# Side-chain changes in a minibinder against a DUF1854 domain-containing protein

The site on this DUF1854 domain-containing protein posed a mixed chemical problem. Acidic side chains and a glycine-containing loop lay beside aliphatic and aromatic groups, so a binder had to cover nonpolar surface without leaving buried polar atoms unpaired.

Target sequence: MTRSDWIEHRRPDGELVGWLEPDGDGFHVVDLLGRRHTSAPVDYAEAERALEELGIGYLADRYSLQLEDGTERRVRISEVSLEGVVVLADDFGTAAVIGANPDSYELPFPAPAELRSLDAASLPRDLLP

Starting minibinder, 87 residues: SVKERVTEELKRLLIRVFREILGGRPEVEAQVTKHGNFLIEAREGENKLVMFFNPRKKTMQLVGPIAEERVERVLREAVRAYEEVTQ

Co-folded model of the target and the binder:
């Protein structure tokens, strides 16, 4: 929670969309999972436009989480904050069971590379920290 | 402090510019980045004007409903305000 120099970007309705991270005279684009979408800083207007274009819809993507034993599990994002990211198992069978309590995984912020969107046209995973 | 005094001058400048272009009375927020650049945002409803000023390079990004010829004038005023506080 010490991203004090990040600049919040909110839509007119007050909804947080992400952050601009200052770097010299430019900015990096940072999404709600704490992932940088710029390899080099861009100007303010370009950074705002990129955050608006990105939106927040990616939080509803299908995700894969690589577990410690090397296997991967289908998950959904449940909570996101500067304190961490909570994801829930989202196996097809689990979704069909009324009253099921899916496994929960608490991840750091920024979200680790082990958490990957299955729906996104975002940067390849090997380009993220 | 010097940064606080510069910030107040830049806020006043942006309020004047906002009023000239859009009319009304914006709310203004400011930050100084770790690199010593000034970010000032003036907003009233859906109208927004953002100034990003580098006093060392004397450069500015001014984002909003503002004509290009006005941007150079605003930059010169920001530089003057900075120099008056820091001389």
């Amino acid at each position: 929670m010490t991203r004090s120099d990040w600049i919040e970007h909110r839509r007119p309705d007050g909804e947080l969309v992400g952050w601009l991270e200052p770097d010299g005279d430019g900015f990096h684009v940072v999404d709600l999972l704490g992932r940088r979408h710029t390899s080099a800083p861009v100007d303010y207007a370009e950074a705002e436009r990129a955050l608006e274009e990105l939106g927040i819809g990616y939080l509803a993507d299908r995700y894969s989480l690589q577990l410690e034993d090397g296997t991967e599990r289908r998950v959904r994002i449940s909570e996101v904050s500067l304190e961490g990211v909570v994801v829930l198992a989202d196996d097809f069978g689990t979704a069909a069971v009324i009253g099921a309590n899916p496994d929960s995984y608490e991840l750091p912020f920024p979200a680790p590379a082990e958490l990957r969107s299955l729906d996104a046209a975002s940067l390849p995973r090997d380009l993220l920290p | 402090s010097v940064k606080e005094r510069v910030t107040e001058e830049l806020k006043r400048l942006l309020i004047r510019v906002f009023r000239e272009i859009l009319g009304g009375r914006p709310e203004v927020e400011a930050q100084v980045t770790k690199h010593g650049n000034f970010l000032i945002e003036a907003r009233e409803g859906e109208n927004k004007l953002v100034m990003f000023f580098n006093p060392r390079k004397k450069t500015m990004q001014l984002v909003g409903p503002i004509a290009e010829e006005r941007v150079e004038r605003v930059l010169r005023e920001a530089v003057r305000a900075y120099e008056e506080v820091t001389q």

All structures and effects described here were predicted computationally and have not been verified by experiment. Each variant carried one mutation in the binder and was compared with the parent sequence, the best design at that point.

## Lysine 48 to arginine

Changing lysine 48 to arginine, in the binder's third strand, left predicted binding about the same. Arginine kept lysine's salt bridge to target Glu48 and added a hydrogen bond to target Tyr44. Either cation apparently served, and the mutation was not kept.

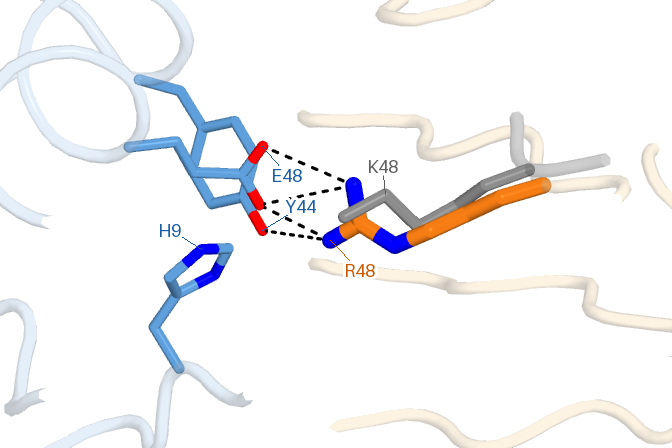
Lysine 48 to arginine, with the old side chain in gray, the new one in orange, and target His9, Tyr44 and Glu48 in blue. Each close-up shows one of several predicted models, with close polar atoms joined by dashes; the text follows the consensus of the predictions, so the two can differ.

## Lysine 57 to arginine

The loop mutation of lysine 57 to arginine made no appreciable difference to modelled binding. Both residues formed a salt bridge with target Asp25, suggesting that the shape of the charged group mattered little. Lysine stayed.

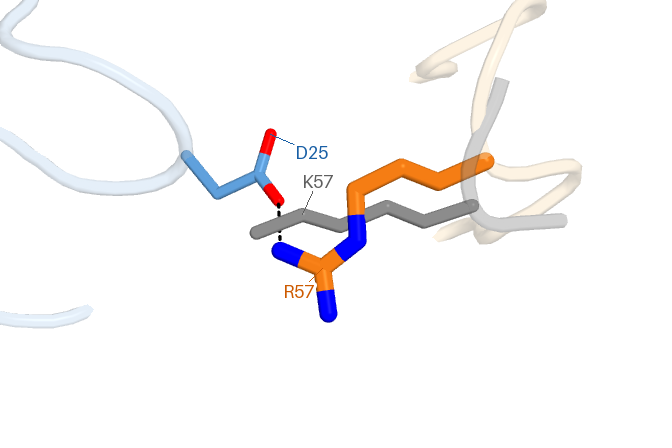
Lysine 57 to arginine, beside target Asp25.

## Phenylalanine 52 to lysine

Mutating phenylalanine 52 to lysine, in the third strand, was predicted to impair binding severely. The ring had rested against target Asp25 and Phe27, whereas the variant could not be placed reliably on the target. A flexible, charged chain probably could not replace that flat packing surface, even near an acid. The variant was discarded.

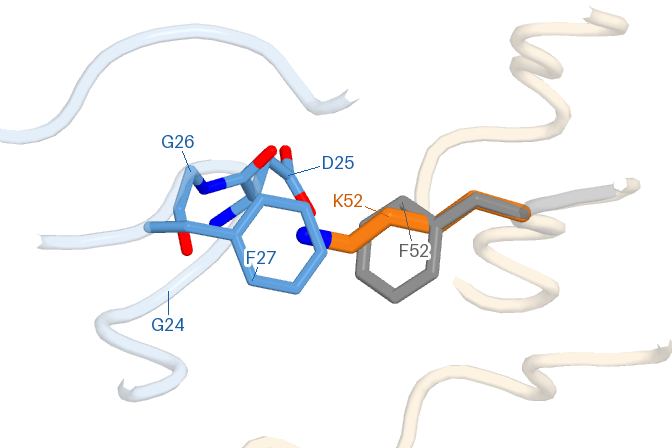
Phenylalanine 52 to lysine, overlaid on the parent's pose, with target Gly24, Asp25, Gly26 and Phe27.

## Leucine 39 to valine

In the second strand, leucine 39 to valine impaired predicted binding. Leucine spanned target Ile7 and Tyr44, but the shorter valine reached only Ile7. New contacts elsewhere, including binder Val63 against Tyr44, apparently did not compensate, and leucine was retained.

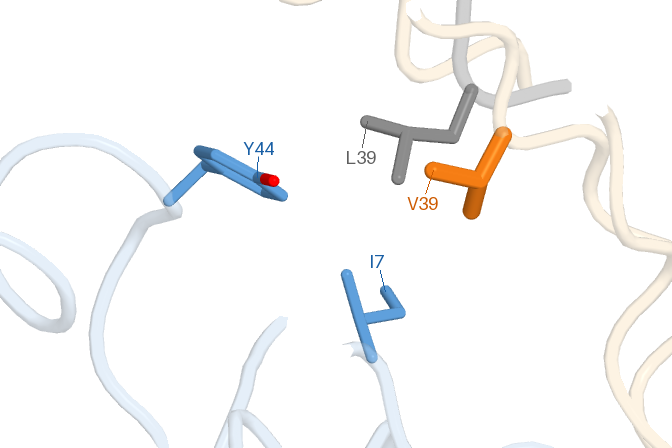
Leucine 39 to valine, with target Ile7 and Tyr44.

## Glutamine 61 to lysine

A large loss of predicted binding followed the mutation of glutamine 61 to lysine in the fourth strand. Glutamine had hydrogen-bonded to the backbone of target Asp25 and Tyr44 while lying against Asp43. The variant had no dependable bound arrangement and was dropped. An amide both donates and accepts hydrogen bonds, while lysine only donates, which may have contributed.

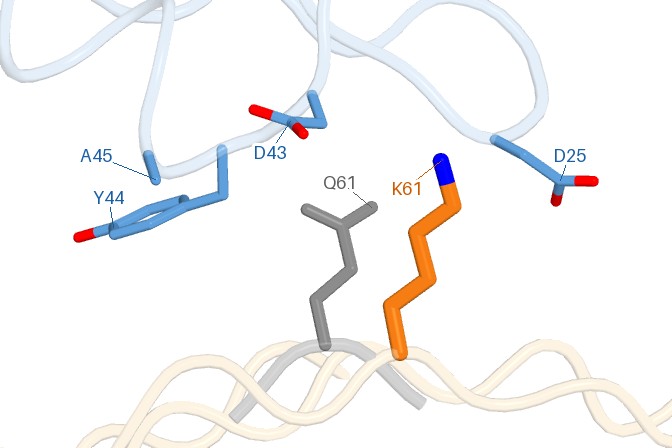
Glutamine 61 to lysine, with target Asp25, Asp43, Tyr44 and Ala45.

## Glutamine 61 to asparagine

Shortening glutamine 61 to asparagine was also predicted to impair binding greatly, and the binder's placement became uncertain. Asparagine preserved the amide but lacked one methylene, so reaching the target backbone seemed to require glutamine's length as well as its chemistry. The parent sequence stood.

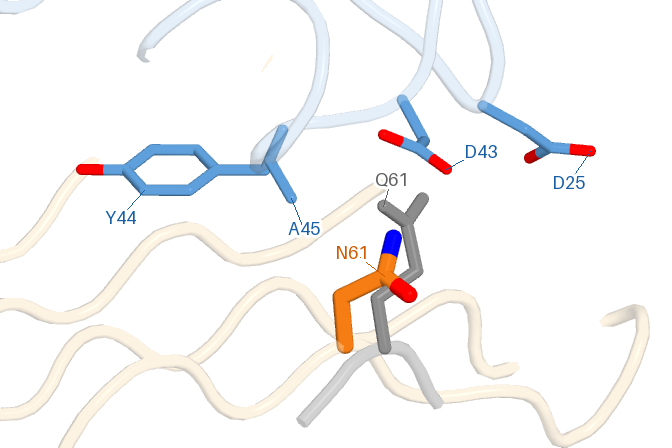
Glutamine 61 to asparagine, with target Asp25, Asp43, Tyr44 and Ala45.

## Glutamine 31 to tyrosine

In the first strand, glutamine 31 to tyrosine was predicted to improve binding. Glutamine had only grazed target Trp6 and Ile7, whereas tyrosine packed against Ile7, plausibly covering more nonpolar surface.

Other binder residues shifted too. Glu46 met target Pro12, Phe52 met target Tyr44, and Arg56 paired with target Asp25. Binder His35 and Asn37 lost their hydrogen bonds to the backbone of target Gly24, and His35 also left target Asp23. This variant became the parent sequence.

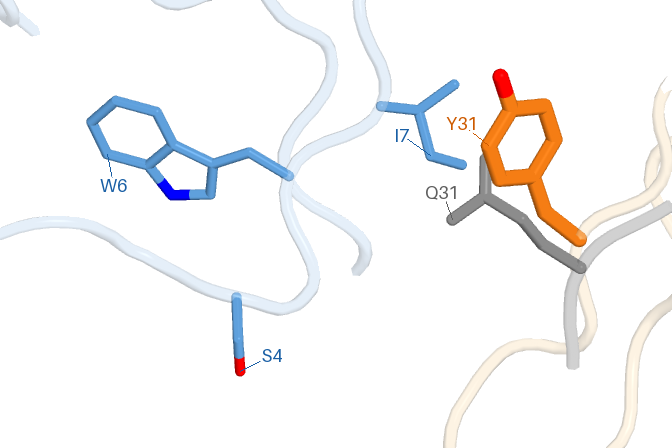
Glutamine 31 to tyrosine, with target Ser4, Trp6 and Ile7.

## Lysine 48 to arginine, with Tyr31

On the new parent sequence, lysine 48 to arginine was neutral for predicted binding. It again preserved the salt bridge to target Glu48 and added a hydrogen bond to target Tyr44, while binder Glu46 lost its packing against target Pro12. Lysine was kept.

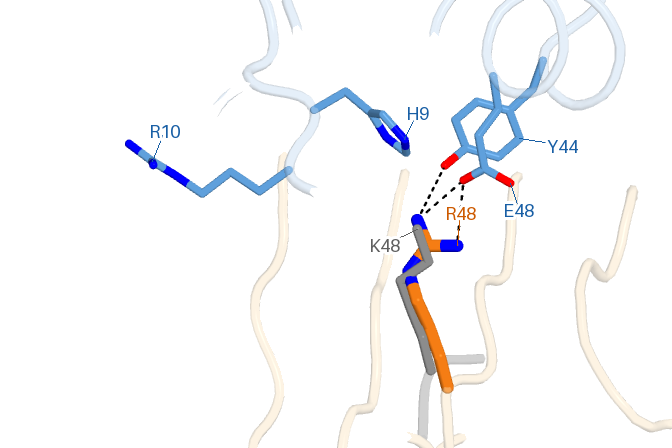
Lysine 48 to arginine, with target His9, Arg10, Tyr44 and Glu48.

## Asparagine 54 to serine

Asparagine 54 to serine, in the third strand, was predicted to impair binding. Asparagine had hydrogen-bonded to target Asp25, which serine scarcely reached, probably because it was too short. Although binder Asn37 regained its bond to target Gly24 and binder Lys57 packed against Asp25, the variant was set aside.

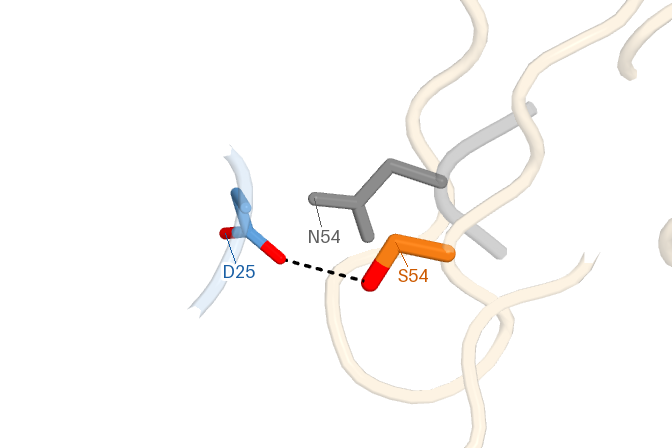
Asparagine 54 to serine, beside target Asp25.

## Glutamine 61 to lysine, with Tyr31

In this background, glutamine 61 to lysine sharply impaired computed binding. The parent's glutamine lay against target Asp43 and hydrogen-bonded both to it and to the backbone of target Tyr44 and Ala45. Lysine gave no credible complex and was rejected, consistent with a need for a hydrogen-bond acceptor at the start of this target helix.

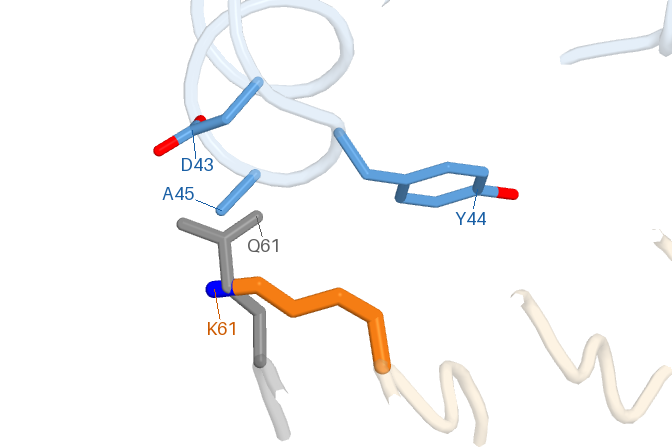
Glutamine 61 to lysine, with target Asp43, Tyr44 and Ala45.

## Glutamine 61 to arginine

Binding was predicted to suffer heavily on changing glutamine 61 to arginine. Glutamine's bonds around target Asp43, Tyr44 and Ala45 gave way to an unresolved binding mode. Arginine, bulkier and also only a donor, probably fitted this backbone site poorly despite the nearby acids. Glutamine remained.

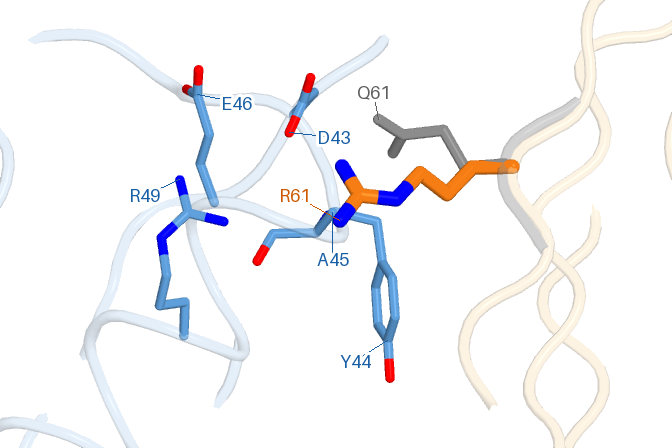
Glutamine 61 to arginine, overlaid on the parent's pose, with target Asp43, Tyr44, Ala45, Glu46 and Arg49.

## Asparagine 37 to tyrosine

The second-strand mutation of asparagine 37 to tyrosine was predicted to impair binding severely. Asparagine had hydrogen-bonded to target Asp25, and no trustworthy placement emerged for the variant, which was discarded. The ring may have been too large for the space beside the target loop.

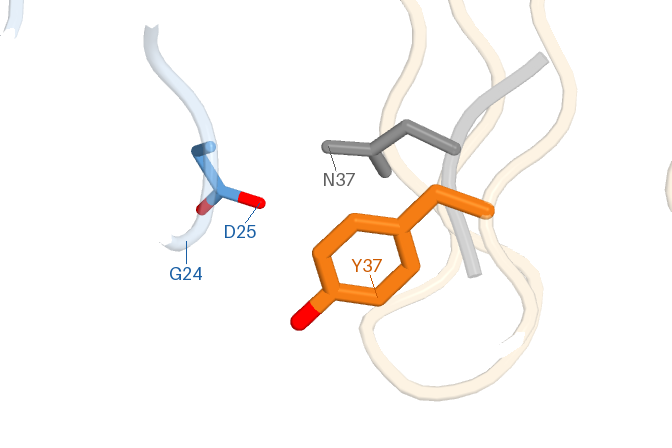
Asparagine 37 to tyrosine, with target Gly24 and Asp25.

## Glutamate 46 to asparagine

Changing glutamate 46 to asparagine, in a binder loop, impaired modelled binding. Glutamate had packed against target Pro12, which asparagine only brushed, suggesting that side-chain length mattered. Binder Phe52 also lost contact with target Tyr44, binder Arg56 its salt bridge to target Asp25, and binder Gln61 its hydrogen bond to target Asp43. Glutamate was retained.

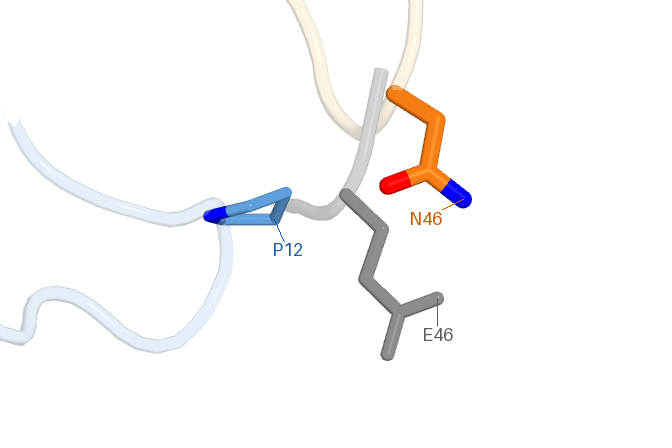
Glutamate 46 to asparagine, beside target Pro12.

## Glutamate 41 to arginine

Predicted binding improved when the second strand was mutated from glutamate 41 to arginine. Glutamate had made no persistent target contact, whereas arginine hydrogen-bonded to target Tyr44 and the backbone of target Glu8. The charge reversal may also have suited the acidic surface.

Binder Asn37 regained its bond to target Gly24. Binder Phe52, Arg56 and Gln61 lost the same contacts as in the preceding variant, so those losses alone did not explain either outcome. Arg41 joined Tyr31 in the parent sequence.

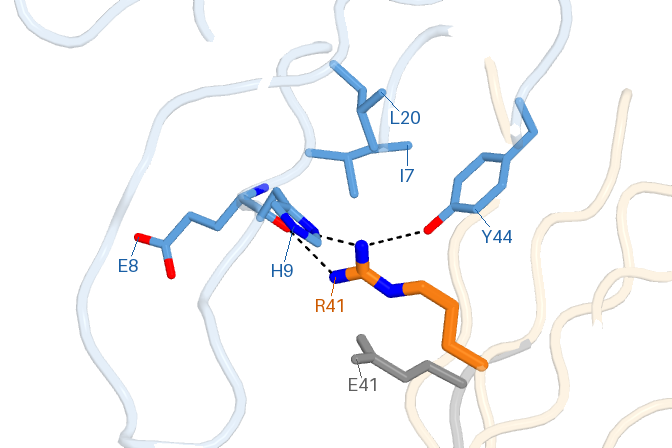
Glutamate 41 to arginine, with target Ile7, Glu8, His9, Leu20 and Tyr44.

## Glutamate 46 to methionine

Glutamate 46 to methionine left predicted binding essentially unchanged. Methionine lay against target Pro12 as glutamate had, implying that reach counted for more than charge. Elsewhere, gains such as binder Arg56 pairing with target Asp25 came with losses such as the bond from binder Arg41 to target Tyr44. The mutation was not adopted.

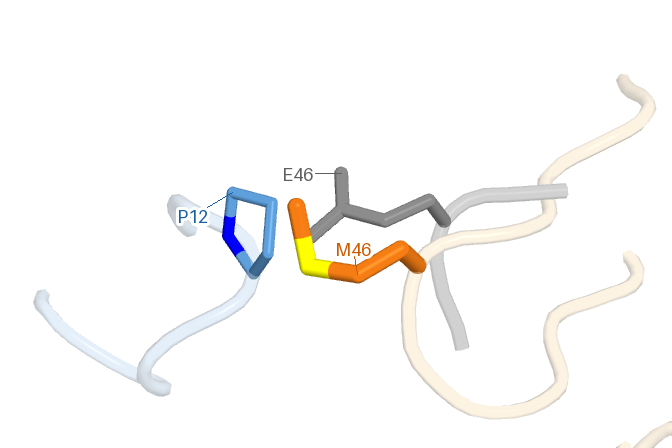
Glutamate 46 to methionine, beside target Pro12.

## Phenylalanine 52 to tyrosine

Mutating phenylalanine 52 to tyrosine was predicted to improve binding. The ring still packed against target Asp25 and Phe27, and the residue gained a hydrogen bond to the backbone of target Gly24. The hydroxyl probably supplied a polar partner for the loop at no cost in packing. This mutation was carried forward.

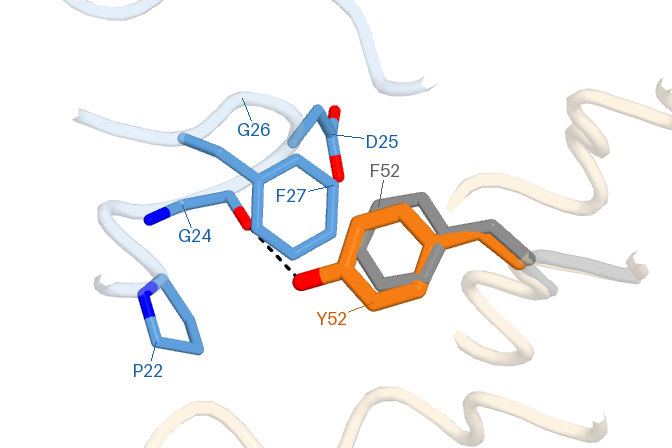
Phenylalanine 52 to tyrosine, with target Pro22, Gly24, Asp25, Gly26 and Phe27.

## The design with Tyr31, Arg41 and Tyr52

The best design combined glutamine 31 to tyrosine, glutamate 41 to arginine and phenylalanine 52 to tyrosine. It was predicted to bind far better than the starting minibinder, and its interface was modelled with confidence.

Final sequence: SVKERVTEELKRLLIRVFREILGGRPEVEAYVTKHGNFLIRAREGENKLVMYFNPRKKTMQLVGPIAEERVERVLREAVRAYEEVTQ

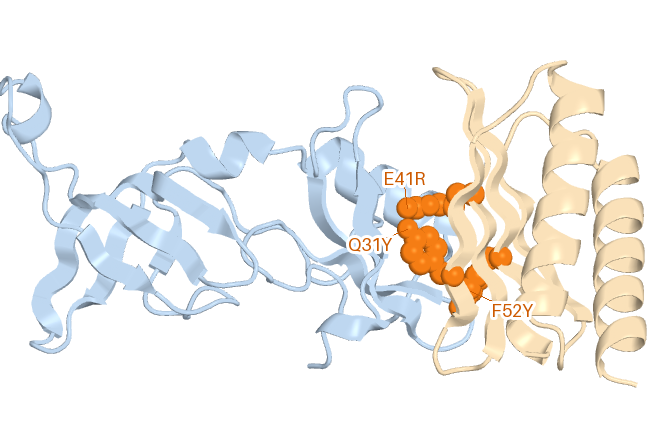
The final complex, with the target in pale blue, the binder in pale orange, and the side chains of binder Tyr31, Arg41 and Tyr52 as orange spheres.

## What the predictions favored

Over target Ile7 and Tyr44, the predictions favored side chains with enough reach: binder Tyr31 and Leu39 for packing, and Arg41 for hydrogen bonds to Tyr44 and the target backbone. At the target's Gly24 and Asp25 loop, they favored an aromatic ring at binder position 52, preferably tyrosine, with asparagines at 37 and 54. Binder position 61 called for glutamine, apparently for both its amide and its length.

Lysine or arginine served equally at binder positions 48 and 57, opposite target Glu48 and Asp25, as did glutamate or methionine at 46, opposite target Pro12. Binder Thr33, Lys34, His35, Val50 and Val63 also lined the interface but were not varied.

The predictions argued against shortening binder residues 39, 46, 54 or 61, placing a bulky ring at 37, or putting a positive charge at 52 or 61. Despite the site's acidity, they favored an added cation only where it displaced no existing packing or backbone hydrogen bond at that position.